Changes to an antibody Fv against a periplasmic protein

Target (a periplasmic protein, possibly a single domain of it): MAAARVAFEANVDGREVWCSVSLDALNDHFGNNGTSSHDLLSAFEGGRVQIEEAARRALERNHGQSVELETNDFKTSRSM

Starting Fv: VH: EVKLVESGGGLVQPGGSRKLSCAASGFTFSDYSMAWVRQAPGKGPEWVAFINSGGNKKYYADTVTGRFTISRENAKNTLYLEMSSLRSEDTAMYYCARIAGGGSAPFPLDYWGQGTSVTVSS VL: DVVMTQTPLSLPVSLGDQASISCRSSQSLYLSNSPTYLHWYLQKPGQSPKLLIYKVSNRFSGVPDRFSGSGSGTDFTLKISRVEAEDLGVYFCSQTLILPFTFGGGTKLEIK

The predicted pose of the binder on its target:
């Protein structure tokens, strides 16, 4: 399943908004080589602070609408 | 009152195509992610496709990838499912559903339409 | 995919009885400091599914308090304290933690 994602809620101004993060983003940024559901949740737990921060930023850009985080939503890109 | 009304189903031959529509009213359609869910006779529901509120992120079940396309027109409050290369195993009731969000709302499918039937038979 | 397995497939009851329906996921749905995204739906004869319980134990708007949900990890239960005729139909559990979202195969609650 190349489309696997972990769903979670982010709180924006007292309301909860649905978010998700892709397997690719988890693998790229949180050091997990697995593709199974077990590895996916471990990567999410280990990166939770950064994932929730990325979600907060994306929600601000999106006026509180739900967001689906991808690899490029995290700051570790080599863009200079 | 949240209302979702599907249309466009019917009888189709294998290999054929169909386009389903879902008319939404009673809520700000552009604020919500939406899904198509199907249910074969006597079976549990099956996720088919998801589209985010802006329409730029789309996800499909493996069973339909490459054959089905989800889309939306927020200005018309309408969700679509284009189906091609239809197979007998695609025979089901197709539901439009809203993904809950915001506030204390959960992530489940909080409102479903009445469904439209697609039958693929030779 | 996360497989959701419901038992029993059919649950005959008398009106006024308590009913209990089980849902088991193929992997844990637990995350620390997060809700558990396990939900229950009822599909009455001839109707589309309707949301009953979300996040394990929260009743959706308009759902009577005779419906309660519980469980954690991989094992979840829906209980109906006093079955009424309007409760008849097929109950589905569903998870919305790991895409693709998945549903159980259903439990038919029927009289007799």
């Amino acid at each position: 399943m190349a489309a696997a994602r972990v769903a979670f809620e982010a709180n924006v101004d007292g309301r909860e908004v649905w978010c998700s993060v892709s397997l690719d983003a988890l693998n790229d940024h949180f050091g997990n080589n697995g593709t199974s559901s077990h590895d996916l949740l471990s990567a999410f737990e280990g990166g939770r602070v950064q994932i929730e921060e990325a979600a907060r930023r994306a929600l601000e850009r999106n006026h509180g609408q739900s967001v689906e985080l991808e690899t490029n939503d995290f700051k570790t890109s080599r863009s200079m | 009152e949240v209302k979702l009304v599907e249309s466009g189903g019917g009888l189709v031959q294998p290999g054929g195509s169909r386009k389903l529509s879902c008319a939404a009213s009673g809520f700000t359609f552009s604020d919500y992610s939406m899904a198509w869910v199907r249910q074969a006779p006597g079976k549990g529901p099956e996720w088919v496709a998801f589209i985010n509120s802006g329409g730029n992120k789309k996800y499909y079940a493996d069973t339909v990838t490459g054959r089905f396309t989800i889309s939306r027109e927020n200005a018309k409050n309408t969700l679509y499912l284009e189906m091609s290369s239809l197979r007998s195993e695609d025979t089901a009731m197709y539901y439009c559903a809203r993904i809950a969000g915001g506030g204390s709302a959960p992530f489940p499918l909080d409102y479903w339409g009445q469904g439209t039937s697609v039958t693929v038979s030779s | 995919d996360v497989v959701m397995t419901q038992t029993p497939l059919s649950l005959p009851v008398s009106l006024g009885d308590q009913a209990s329906i089980s849902c088991r996921s193929s992997q844990s749905l637990y995350l620390s400091n997060s809700p558990t995204y396990l939900h229950w739906y009822l599909q009455k004869p001839g109707q589309s599914p309707k949301l009953l319980i979300y996040k394990v134990s929260n009743r959706f708007s308009g759902v009577p308090d005779r419906f309660s949900g519980s469980g954690s990890g991989t094992d979840f239960t829906l209980k109906i304290s006093r079955v009424e005729a309007e409760d008849l139909g097929v109950y589905f559990c569903s998870q919305t933690l790991i895409l693709p979202f998945t549903f159980g195969g259903g439990t038919k609650l029927e009289i007799k």

Numbering runs sequentially along each chain. H: and L: mark the binder's heavy and light chains, and unprefixed residues belong to the target. All structures and binding effects here, however plausible, were computed rather than measured.

The site combined strands and helices. The light chain paired backbones with R5 and A7 and lay against F8 and the helical L40, L41 and F44. The heavy chain reached E16, W18 and the stretch from S66 to E70. Each round was built on and compared with the reference, the best design so far.

Round 1 was L:S28H/L:Y37G. L:S28 had grazed L41, while L:Y37 had rested on F8 and E9 and hydrogen bonded to the E9 backbone. The model expected essentially unaltered binding, and the reference stayed. The histidine settled against L41, the glycine made no lasting contact, and H:K57 lost its salt bridge to E70. Gains, including L:F101 meeting A7, may have offset the losses.

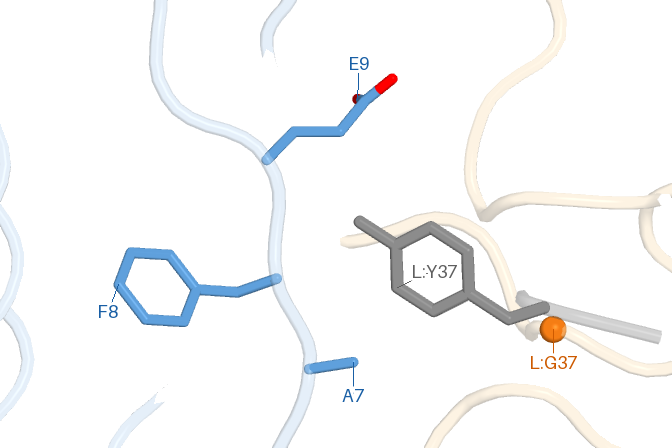
L:Y37G beside A7, F8 and E9, with the old side chain in gray, the new in orange and target residues in blue. Each close-up shows one of several predicted models, with close polar atoms joined by dashes; the text goes by what most predictions agree on, which may be fewer bonds.

Round 2 was H:Y59I/L:L31F/L:S34Q. H:Y59 had touched R5 and E68 and hydrogen bonded to R5 and E70. L:L31 had lain against L41, F44 and E45, and L:S34 had bonded to R48. The variant looked like a better binder in the prediction and became the reference. The isoleucine kept only the packing against R5. The phenylalanine spanned V6, F8, L41 and F44, and the glutamine met F8 and E9, bonding to the E9 backbone. Fuller coverage of the hydrophobic patch between strand and helix plausibly helped, though credit belonged to the set.

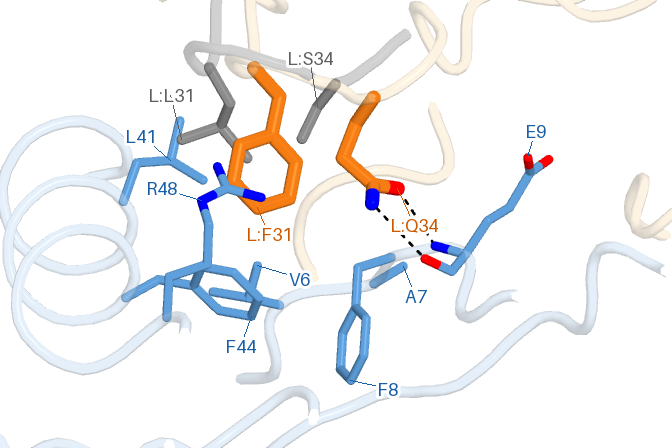
L:L31F and L:S34Q among V6, A7, F8, E9, L41, F44 and R48.

Round 3 was H:S53K/L:Y30N/L:Y37F. H:S53 had brushed N62 and Q65, L:Y30 had brushed L41, and L:Y37 had held F8 and E9. Predicted recognition was far poorer than in the reference. The complex could not be placed reliably, so new contacts were unreadable. Phenylalanine lacks tyrosine's hydrogen-bonding hydroxyl, but round 1 had tolerated losing the whole side chain, so the other changes may have mattered.

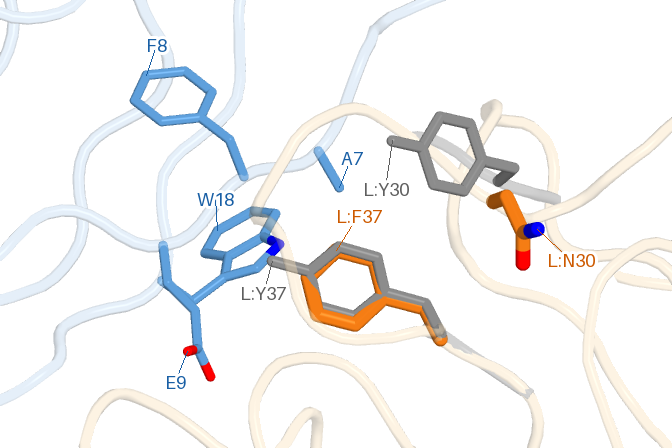
L:Y37F and L:Y30N, with A7, F8, E9 and W18.

Round 4 was H:D31P/H:K57E/L:Y30I. H:K57 had leaned on E68 and formed a salt bridge with E70, whereas H:D31 and L:Y30 had only skimmed Q65 and L41, respectively. The model expected greatly diminished binding and gave no dependable arrangement. A glutamate facing E68 and E70 would trade attraction for repulsion, a likely but unisolated cause.

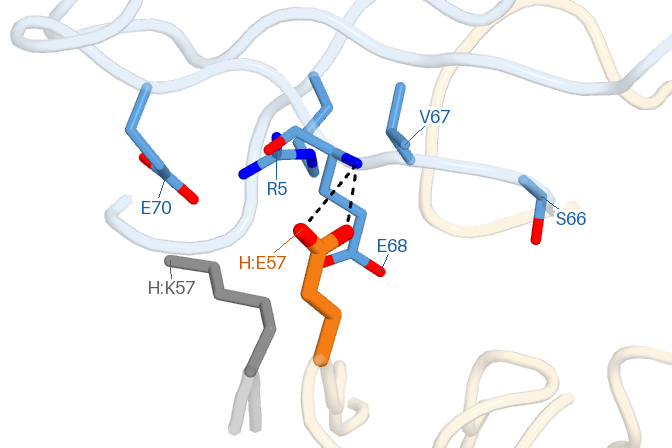
H:K57E near R5, S66, V67, E68 and E70.

Round 5 was H:F50L/L:P35Y. H:F50 had covered W18 and E68, and L:P35 had sat against E9. The modelled variant looked like a much worse binder, with an uncertain position on the target. Leucine offers less flat surface, and replacing the proline may have loosened CDR-L1.

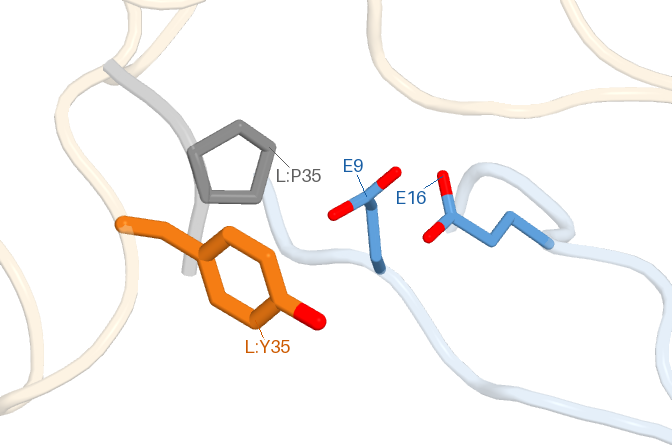
L:P35Y near E9 and E16.

Round 6 was H:K57E/L:P35Y, replacing the lysine beside E68 and E70 and the proline beside E9. Predicted recognition was far poorer, again without a trustworthy complex. Both changes had now fared badly with different partners, which cast suspicion on each without separating them.

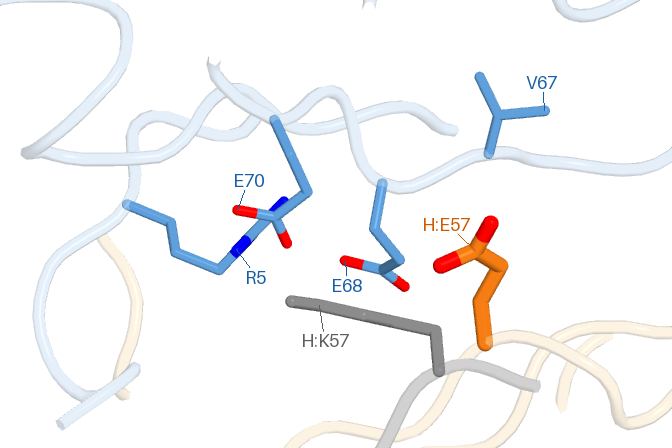
H:K57E alongside R5, V67, E68 and E70.

Round 7 was H:I59Y/L:F31L, restoring starting residues while keeping L:Q34. H:I59 had touched R5, and L:F31 had touched V6, F8, L41 and F44. The model expected diminished binding. The tyrosine met R5 without its original hydrogen bonds, and the leucine returned to L41, F44 and E45, abandoning V6 and F8. At least one of the replaced residues therefore seemed to matter, and the contacts pointed to the phenylalanine.

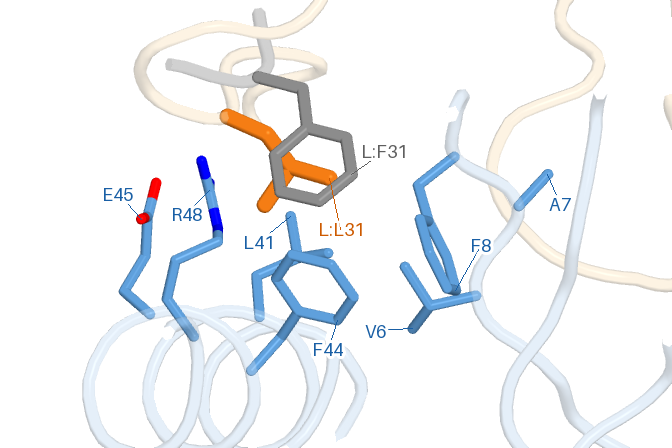
L:F31L among V6, A7, F8, L41, F44, E45 and R48.

Round 8 was H:I59V/L:S32G. H:I59 had rested on R5, and the L:S32 backbone had bonded to R48. The variant looked like a much worse binder to the model, which could not settle its placement. Valine has a shorter reach, and glycine, though able to make the same backbone bond, may have made the loop too mobile.

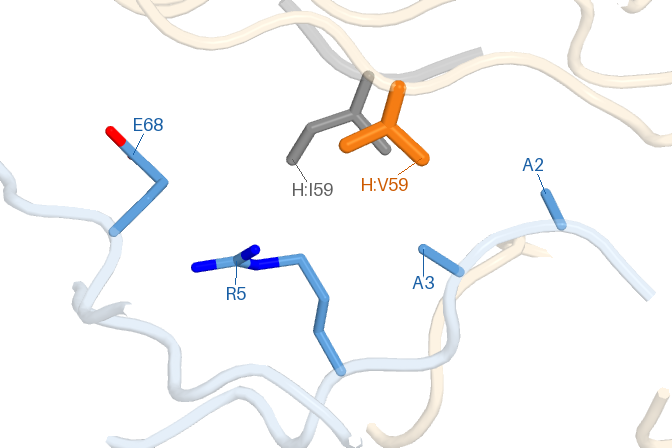
H:I59V near A2, A3, R5 and E68.

Round 9 was L:P35A/L:L99F. L:P35 had touched E9, and L:L99 had lain along R5, backbone bonded to backbone. Predicted recognition was far poorer, and the geometry was too uncertain to read. Lost proline rigidity or extra bulk beside the paired strand could have been responsible.

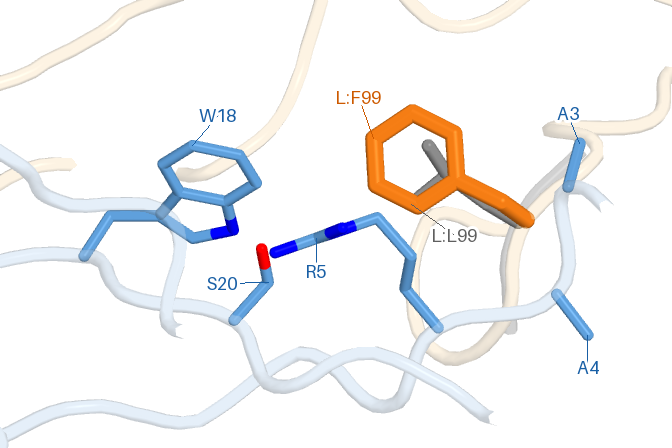
L:L99F near A3, A4, R5, W18 and S20.

Round 10 was H:I59V/L:Y37N, at the residues that had met R5 and the F8 and E9 pair, respectively. The model expected diminished binding and offered no reliable contacts. Both side chains shrank, perhaps thinning the packing. Given round 1, the missing tyrosine was not clearly the cause, and the valine had also featured in round 8.

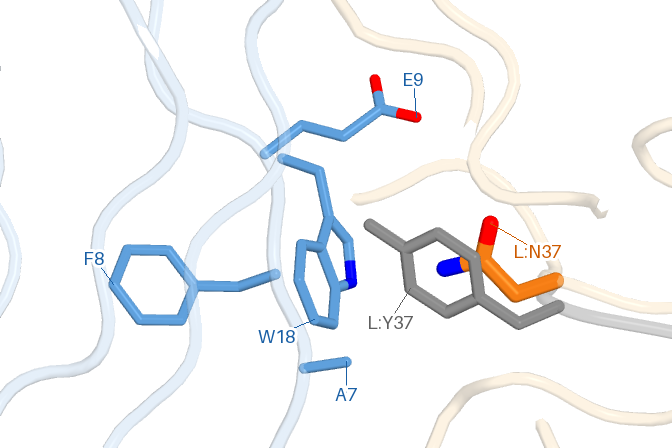
L:Y37N beside A7, F8, E9 and W18.

Round 11 was H:N52H/H:G102L. H:N52 had just reached E68, and H:G102 had made no persistent contact. The computed variant looked like a worse binder, with no convincing placement. The old contacts explained little, though leucine might have hindered a CDR-H3 bend that glycine allowed.

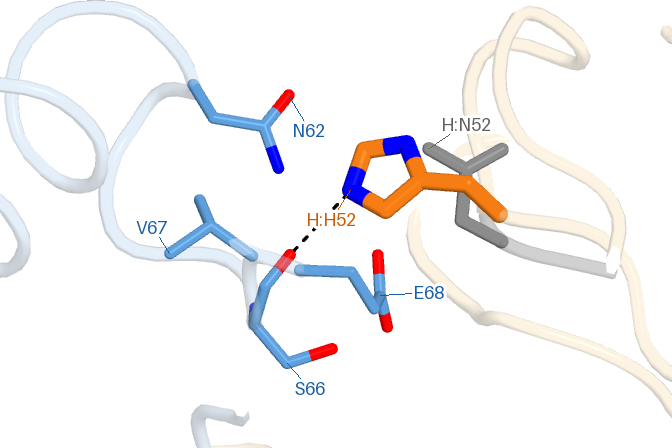
H:N52H near N62, S66, V67 and E68.

Round 12 was H:P106Y/L:F31Y. H:P106 had lain against E9 and W18, and L:F31 had occupied the patch of V6, F8, L41 and F44. Predicted recognition was far poorer, and the complex was ill defined. Burying a hydroxyl among nonpolar side chains may have been costly, as may reshaping CDR-H3.

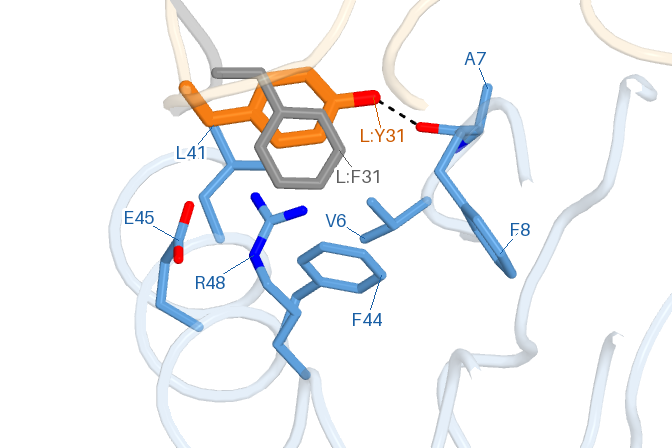
L:F31Y among V6, A7, F8, L41, F44, E45 and R48.

Round 13 was H:F107P/L:F101L. H:F107 no longer had a lasting target contact, and L:F101 had touched W18. The model expected improved binding, and this became the reference. Neither new residue held the target. H:I99 moved against W18, while H:P106 left E9 and W18. These contacts did not explain the gain, although removing bulk or stiffening CDR-H3 might have helped the loops settle.

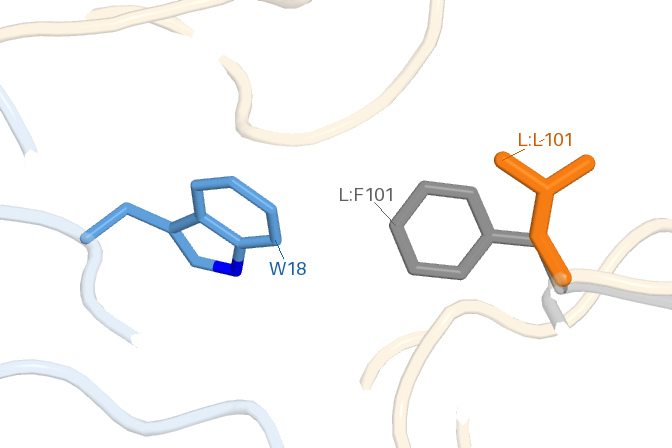
L:F101L beside W18.

Round 14 was L:F31L/L:S32I/L:L99F. L:F31 had filled the hydrophobic patch, L:S32 had bonded to R48, and L:L99 had paired with R5. The variant looked like a much worse binder in the prediction. The isoleucine's backbone bonded to E45 and R48, and the new phenylalanine kept R5 and reached W18. However, L:L31 gave up V6 and F8, as in round 7, and the backbone bonds involving S37 disappeared. The added contacts apparently could not compensate.

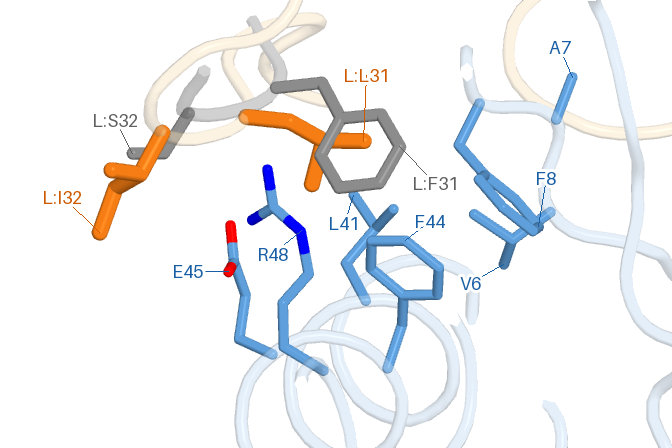
L:F31L and L:S32I with V6, A7, F8, L41, F44, E45 and R48.

Round 15 was H:S33D/H:A105P. H:S33 had grazed E68, and H:A105 had made no regular contact. Predicted recognition was improved, and the variant became the reference. The aspartate hydrogen bonded to S66 despite the like charge of nearby E68, and H:W47 came against A3. The proline stayed off the target. The new bond, a stiffer CDR-H3 or both may have accounted for the gain.

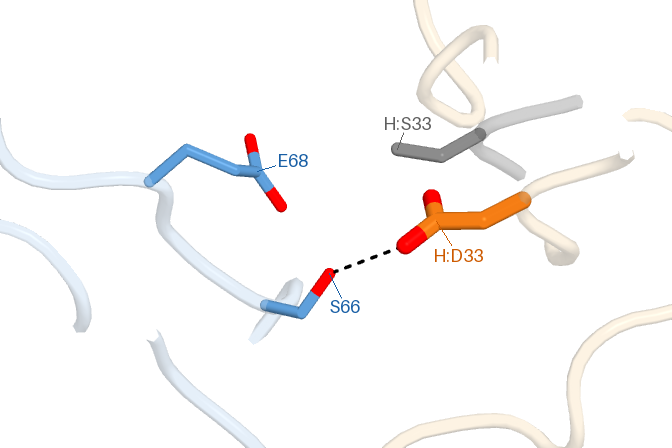
H:S33D near S66 and E68.

Round 16 was L:S32P/L:L97G. The L:S32 backbone had bonded to R48, and L:L97 had paired with the A7 backbone and touched L41. The model expected greatly diminished binding. Both backbone bonds survived and the proline reached L41, but the glycine lost L41. L:F31 also slipped off F8, L:I98 left L40, and H:G103 released E16. Removing the leucine probably weakened the hydrophobic cluster, though the proline may also have shifted CDR-L1.

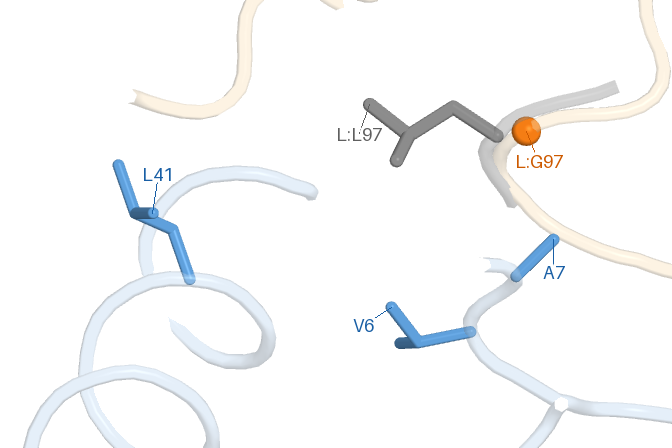
L:L97G beside V6, A7 and L41.

The best design came from round 15 and carried H:S33D/H:Y59I/H:A105P/H:F107P/L:L31F/L:S34Q/L:F101L. It was predicted to bind far better than the start, with moderate confidence in the modelled interface.

Final Fv: VH: EVKLVESGGGLVQPGGSRKLSCAASGFTFSDYDMAWVRQAPGKGPEWVAFINSGGNKKIYADTVTGRFTISRENAKNTLYLEMSSLRSEDTAMYYCARIAGGGSPPPPLDYWGQGTSVTVSS VL: DVVMTQTPLSLPVSLGDQASISCRSSQSLYFSNQPTYLHWYLQKPGQSPKLLIYKVSNRFSGVPDRFSGSGSGTDFTLKISRVEAEDLGVYFCSQTLILPLTFGGGTKLEIK

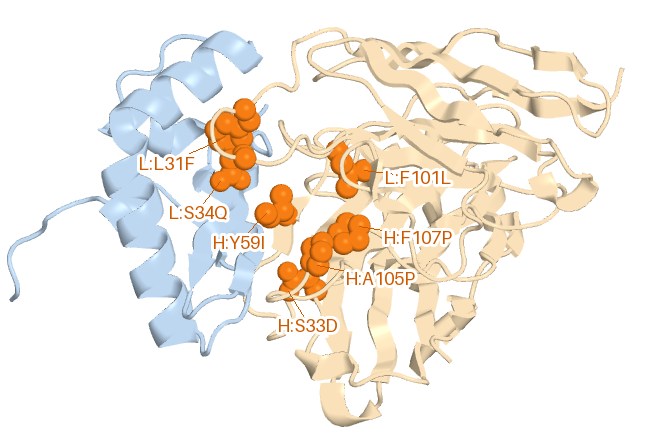
The final complex, with the target in pale blue, the binder in pale orange and side chains differing from the start as orange spheres.

Overall, the predictions favored a light chain that paired with the target strand while covering the adjoining hydrophobic surface. That meant phenylalanine at L:31 across V6, F8, L41 and F44, and aliphatic side chains at L:97 to L:99, with backbone bonds to A7 and R5. Around E9 they favored L:Q34 and L:Y37 as backbone hydrogen-bond partners, proline at L:35 and the L:K55 salt bridge. On the heavy chain they favored lysine at H:57 facing E70, isoleucine at H:59 against R5, a hydrogen-bond acceptor at H:33 near S66, and a proline-rich CDR-H3 with H:G103 bonded to E16.

The predictions disfavored variants with leucine or tyrosine at L:31, a replacement for L:S32 or L:P35, glycine at L:97, phenylalanine at L:99, glutamate at H:57 or valine at H:59. Since every round combined changes, these preferences remained inferences, best supported where a change recurred with different partners.